Nanobody variants against a bacterial PepSY domain-containing protein

The target, a bacterial PepSY domain-containing protein: MKVNLRTGSRLALMLLAICASASARDLGQDEALHLRQKGIIAPLEHLLGPALARYPGARLLDAELEEHKDRPVRYIYEIELLTVDGVVRELELDANTGELLKDKEDD

The starting nanobody binder, numbered sequentially along its chain: QLQLVESGGGLVQAGGSMRLSCAASGSISGLTLGWHRQAPGKQRELVAAIYDRYTWYDDSVKGRFTISRDNTKNTVYLQMNSLKVEDTAVYYCARIDELGLQVKAYWGQGTQVTVSS

This is the structural model for those sequences.
């Protein structure tokens, strides 16, 4: 009988590797265009106005399209803005619907 | 310069309903429009915004207020139901512009909404 009954230990290591594969990533402009053409996400410019209406006078610092394979909402626009009172806010929008998922002060 | 004129404000009892209108001097097609409010001693805050079919609502008004638009009349509406005393404020129609990376608001004159208990 081979010591290969310890194969269960190797399967446990493989399960640990699977858990490490769930992550968010930023998407480039070519992939964003592809997703828009397929109707999977809305153009950022359609969602940005209503999302930013809360912060008149704010300045847009950054906007990124993210894929989150481990979340119920797979595609998210992450937006950073500087409010008139000098606070940086981080917004997350559902990239399909524009629903505000998160609005928090960036520490 | 697009002009915005609000109307429909006034006195209403708590639990009541009211509809505000914002007449624009020109086309509103392709624009982001919103309703903000300012209560005495408070900062102006967003109530609702609309671009095309996309809408946003402050959590305090979700399920009670509805923003809508009629592009043929160049008019934006705010339907306010189940009104509360804390909804008392001057309500402003605004055009929101973010194309220059700075969020700019262009305001109407405002209309007073007073909710009595």
């Amino acid at each position: 009988m081979k010591v290969n009954l310890r194969t269960g230990s190797r399967l446990a290591l493989m399960l640990l590797a699977i858990c490490a594969s769930a992550s968010a990533r930023d998407l480039g402009q070519d992939e964003a265009l592809h997703l828009r053409q397929k109707g999977i996400i809305a153009p950022l410019e359609h969602l940005l106005g209503p999302a930013l209406a809360r912060y008149p006078g704010a300045r847009l610092l950054d906007a990124e399209l993210e894929e989150h394979k481990d979340r119920p909402v797979r595609y998210i626009y992450e937006i950073e803005l500087l409010t008139v009172d000098g606070v940086v806010r981080e917004l997350e929008l559902d990239a399909n619907t524009g629903e505000l998922l998160k609005d928090k002060e960036d520490d | 310069q697009l002009q915005l004129v609000e109307s429909g404000g006034g006195l209403v009892q708590a639990g009541g309903s009211m509809r505000l209108s914002c007449a624009a001097s020109g086309s509103i097609s392709g624009l982001t429009l919103g309703w903000h409010r300012q209560a005495p001693g408070k900062q102006r805050e967003l109530v609702a915004a609309i671009y095309d079919r996309y809408t946003w609502y402050d959590d305090s008004v979700k399920g009670r207020f509805t923003i809508s638009r009629d592009n043929t009349k160049n008019t934006v509406y705010l339907q306010m139901n189940s009104l509360k005393v804390e909804d008392t404020a001057v309500y402003y129609c605004a055009r929101i512009d973010e194309l220059g990376l700075q969020v700019k608001a262009y305001w109407g004159q405002g209309t007073q909404v007073t909710v009595s208990s």

All structures and binding changes here were computed from predicted interfaces, not measured.

In round 1, the predicted effect of binder edits W56→A/V103→S was a large reduction in binding. W56 in CDR2 had rested on target P50 and L100, while V103 in CDR3 had lain against target L52, Y55, P56 and A58. The variant could not be placed reliably. Lost hydrophobic surface at either position may have been responsible.

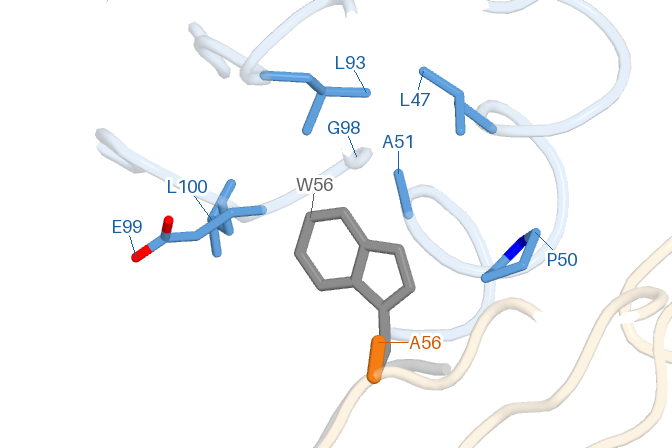
W56→A overlaid on the parent pose, with the old side chain gray, the new one orange and target residues, including P50 and L100, blue. These views use one predicted model apiece and draw its polar contacts as dashes; the text goes by what most predictions agree on, which may be fewer bonds.

In round 2, the computed verdict on Y51→F/I96→D was much worse binding. Y51 in CDR2 had touched target H46 and P50, and I96 in CDR3 had touched target A53. No dependable complex emerged. Burying a carboxylate beside alanine could be costly, though the missing tyrosine hydroxyl may also have mattered.

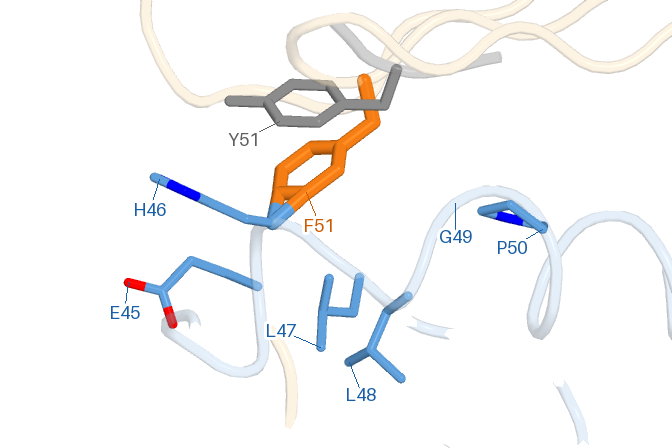
Y51→F near target H46 and P50.

In round 3, Y54→M/W56→F was predicted to spare affinity. In CDR2, methionine kept target L47 but gave up the tyrosine's contacts with A42 and H46. Phenylalanine stayed on target P50 and traded L100 for G98. Both sites seemed to tolerate other hydrophobic residues, but the parent sequence was retained.

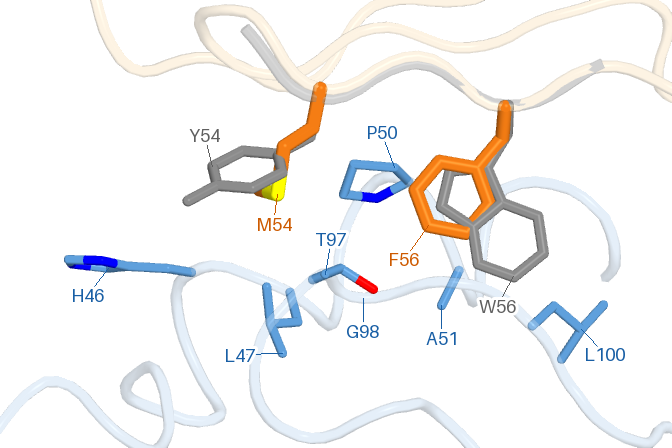
Y54→M/W56→F near target L47, P50 and G98, with the parent overlaid on the new pose.

In round 4, modelled binding of the Q102→I variant deteriorated sharply. This CDR3 glutamine had hydrogen-bonded to the backbone of target G57, which an isoleucine side chain cannot do. Without a trustworthy structure for the variant, the cause remained uncertain.

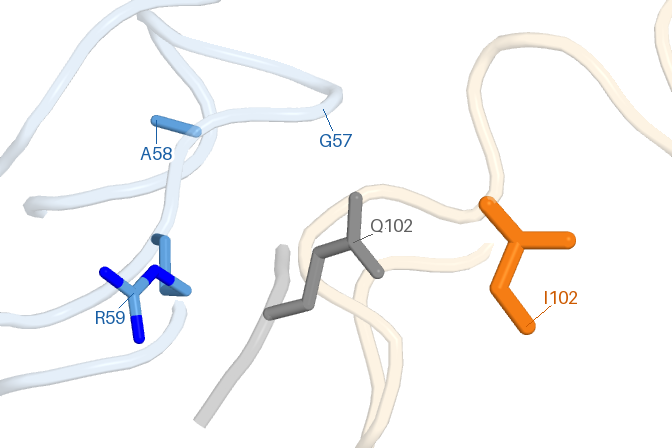
Q102→I overlaid on the parent pose, near target G57, A58 and R59.

Round 5, T32→Q/W56→Y, gave what was expected to be a far poorer binder. T32 in CDR1 had sat against G49 and P50 of the target helix, and binder W56 had met the same proline. The variant had no convincing placement. A longer glutamine might have crowded the helix, but neither edit was tested alone.

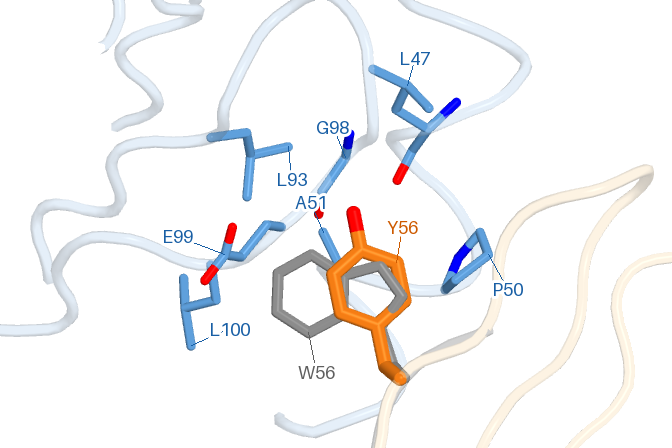
W56→Y overlaid on the parent pose, near target P50 and L100.

Round 6 examined L101→G in CDR3, and the result was a predicted gain in binding. The main-chain hydrogen bond to target L60 survived, although the leucine's packing against that residue was gone. Binder E98 now reached target L52, while binder V103 lost target P56. Removing the side chain perhaps let the loop settle more comfortably. This variant became the parent sequence.

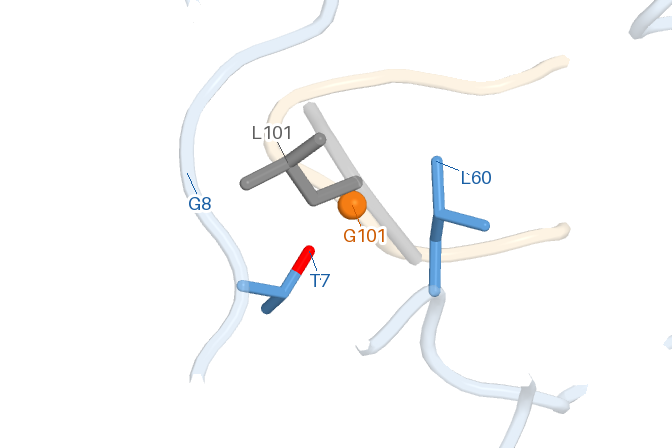
L101→G near target T7, G8 and L60.

In round 7, the computed effect of Y51→W was a large reduction in binding. Tryptophan met target H46 and P50 just as tyrosine had, but binder Y54 lost its contact with target A42. The bulkier ring may have displaced CDR2, although so small a change in contacts hardly explained the size of the drop.

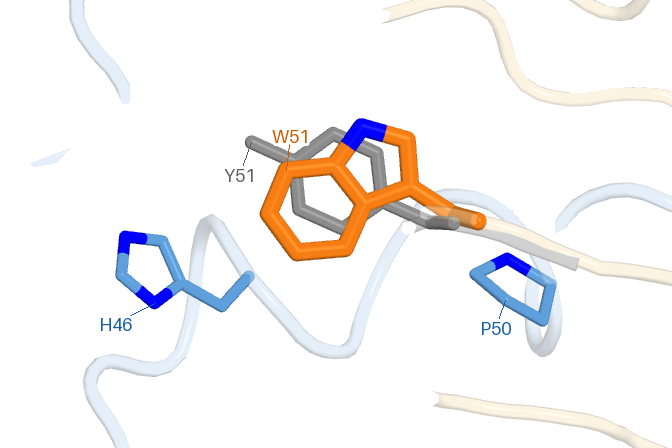
Y51→W beside target H46 and P50.

In round 8, the verdict on G101→S/V103→I was worse predicted binding. Serine restored packing against target L60, and isoleucine kept the valine's contacts with target L52 and A58, along with its main-chain bonds. Binder E98 left target L52 to hydrogen-bond with the backbone of target G49. Extra bulk at either site may have shifted the loop.

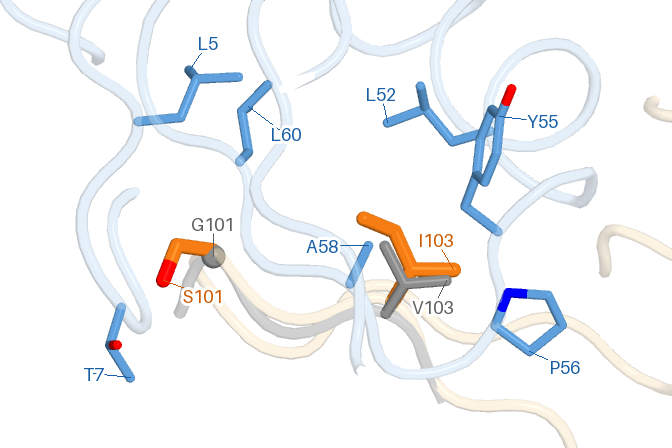
G101→S/V103→I near target L52, A58 and L60.

In round 9, A49→E/V103→Q was predicted to compromise affinity severely. A49 in CDR2 had lain against target P50, and V103 against target L52 and A58. No reliable binding mode was found. Both edits put longer, polar groups at nonpolar contacts, where they would probably shed water without finding partners.

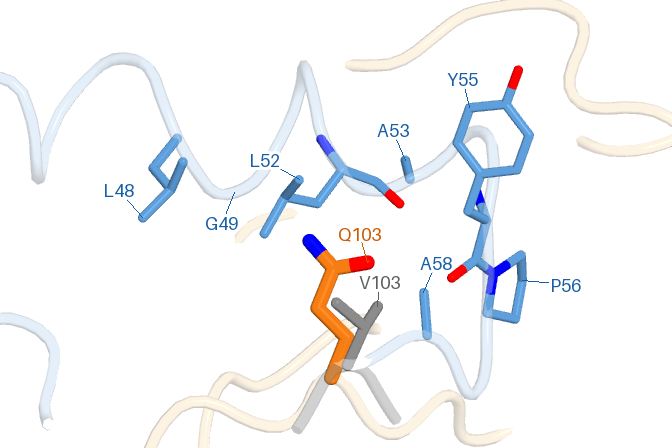
V103→Q overlaid on the parent pose, near target L52, Y55, P56 and A58.

Round 10 tried Q102→I again, now beside binder G101, and modelled binding persisted about unchanged. The hydrogen bond to target G57 gave way to packing against target R59, and binder V103 picked up target Y55 and P56. The contrast with round 4 suggested that the neighbouring glycine helped the loop accommodate a branched residue. The edit was not kept.

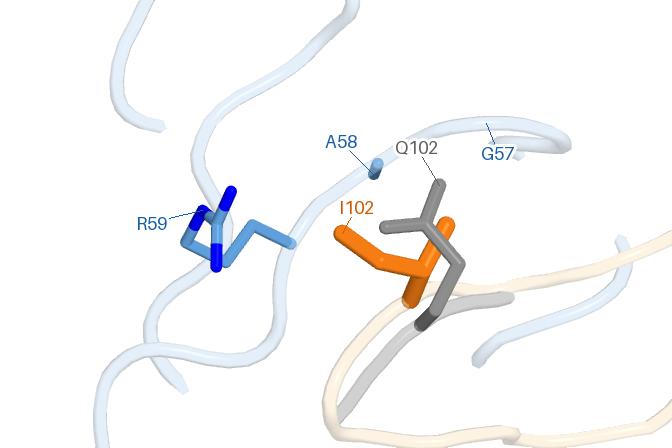
Q102→I beside target G57, A58 and R59.

Round 11, A49→V/Y51→N, produced a much poorer binder by prediction. Valine touched target G49 as well as P50. Asparagine hydrogen-bonded to the backbone of target H46 but gave up the ring's packing on H46 and P50. Binder T32 also lost target P50, and binder I96 replaced E98 against target L52. The new bond apparently could not offset the lost ring, crowding by valine, or both.

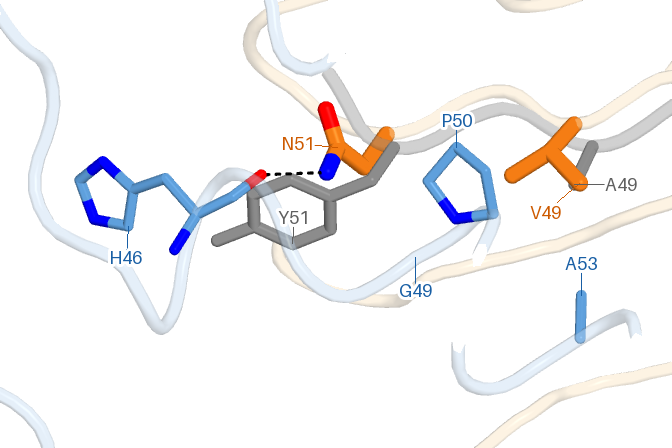
A49→V/Y51→N near target H46, G49 and P50.

Round 12 examined G100→D in CDR3, and computed binding was level with the parent sequence. Glycine had made no consistent contact, whereas the aspartate's backbone hydrogen-bonded to target R59. Binder Q102 also gained a bond to the backbone of target A58. These bonds may merely have replaced ones to water, and the parent sequence stood.

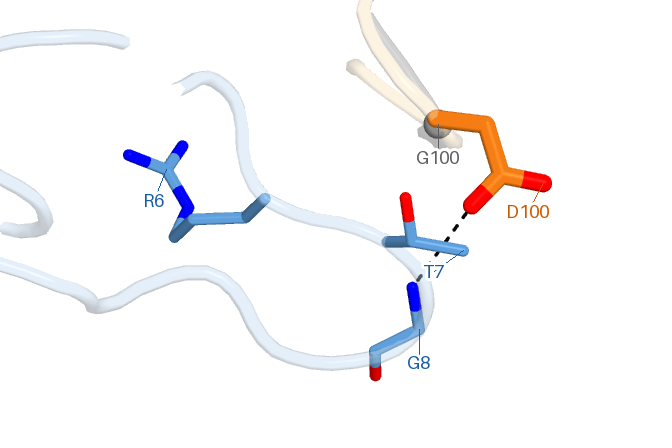
G100→D near target R6, T7 and G8.

In round 13, the predicted effect of W56→F/E98→L was an improvement in binding. Phenylalanine kept target P50, A51 and L100, but lacked the hydrogen bond that the parent's tryptophan made to the backbone of target G98. In CDR3, leucine reached target L48 as well as L52, and binder V103 regained target Y55 and P56. Leucine plausibly suited this nonpolar patch better than glutamate, though its share was not isolated. Both edits were carried forward.

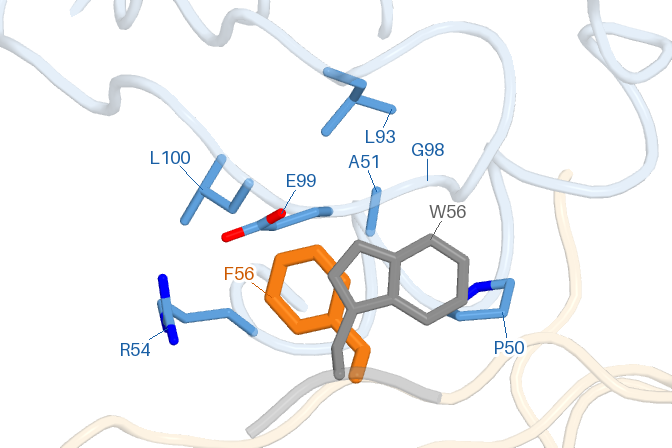
W56→F near target P50, A51, G98 and L100.

In round 14, the modelled verdict on F56→Q/Q102→I was improved binding. Glutamine kept target P50 and A51, let go of L100 and restored the hydrogen bond to the target G98 backbone. Isoleucine exchanged the bond to target G57 for packing against G57 and R59, while binder L98 moved from target L48 to L60. Either the new polar bond or the resettled CDR3 could have helped. Both edits entered the parent sequence.

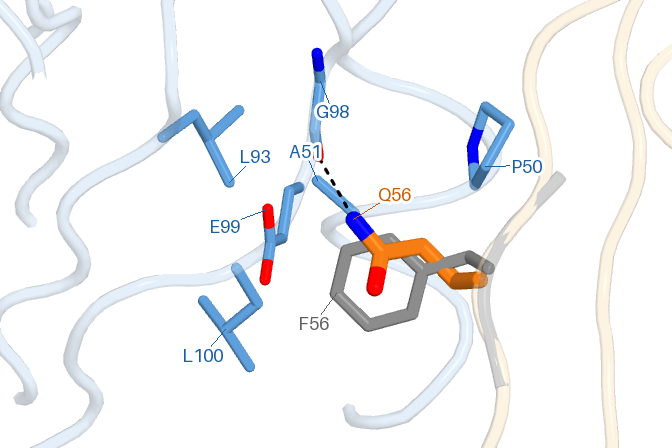
F56→Q near target P50, A51 and G98, with the parent overlaid on the new pose.

In round 15, Y54→F was predicted to leave affinity about the same. Phenylalanine covered target A42, H46, L47 and T97 just as tyrosine had, suggesting that the ring mattered more than its hydroxyl. The parent sequence kept its tyrosine.

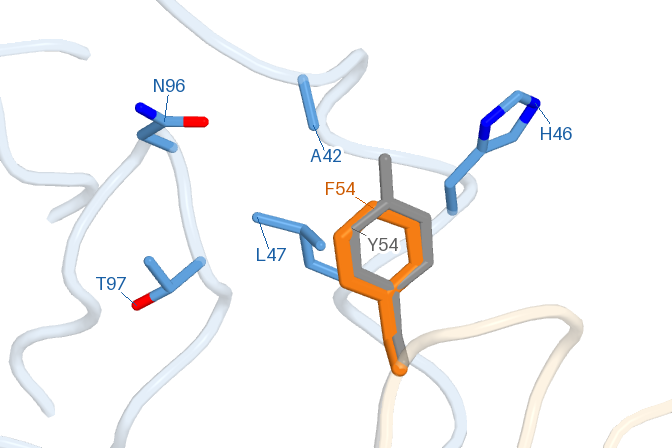
Y54→F near target A42, H46, L47 and T97.

In round 16, computed binding of the D58→G/I102→E variant held roughly steady. Glycine removed a CDR2 salt bridge to target R54, though the backbone of binder Y57 gained a hydrogen bond to that arginine. Glutamate only grazed target G57, A58 and R59, and binder L98 lost target L60. The contacts did not readily explain why these losses cost so little. Neither edit was kept.

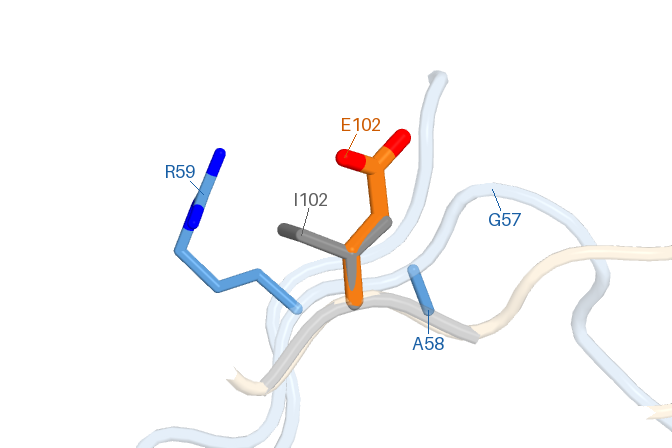
I102→E near target G57, A58 and R59.

The best design came from round 14. It carried W56→Q/E98→L/L101→G/Q102→I and was predicted to bind far better than the start.

Its sequence: QLQLVESGGGLVQAGGSMRLSCAASGSISGLTLGWHRQAPGKQRELVAAIYDRYTQYDDSVKGRFTISRDNTKNTVYLQMNSLKVEDTAVYYCARIDLLGGIVKAYWGQGTQVTVSS

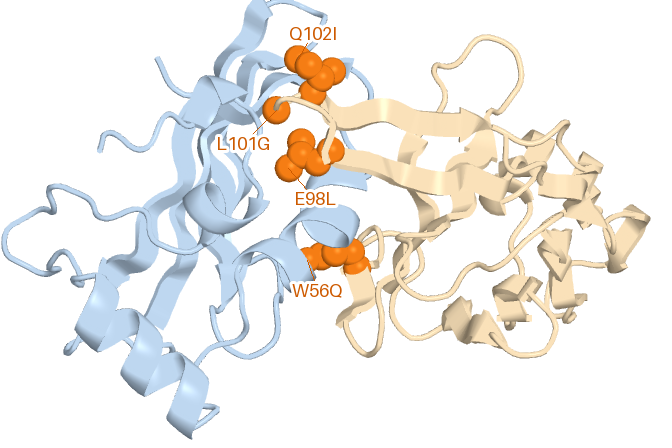
The whole final complex, with the target pale blue, the binder pale orange and side chains that differ from the start as orange spheres.

Overall, the predictions favored a binder that covered the target's H46 to A53 helix with close-fitting, largely nonpolar side chains. Binder T32 and A49 were small residues against target P50, and tyrosine at binder 51 was preferred to the larger tryptophan. Binder 54 accepted tyrosine, phenylalanine or, in a paired edit, methionine. At binder 56, tryptophan, phenylalanine and glutamine all served, the glutamine combining helix contact with a bond to the target backbone. Binder framework residues H36, L46 and W107 also met the target but were never varied.

In CDR3, the predictions favored main-chain hydrogen bonds to target G57, A58 and L60, with glycine at binder 101 and valine at 103. Leucine at binder 98 and isoleucine at 102 belonged to the best combination, although that isoleucine was tolerated only once 101 was glycine. Mostly on the evidence of paired edits, the things to avoid were charged or polar replacements at binder 49, 96 and 103, and extra bulk at 32, 49, 51 and 101. Added hydrogen bonds were no guarantee of better predicted binding.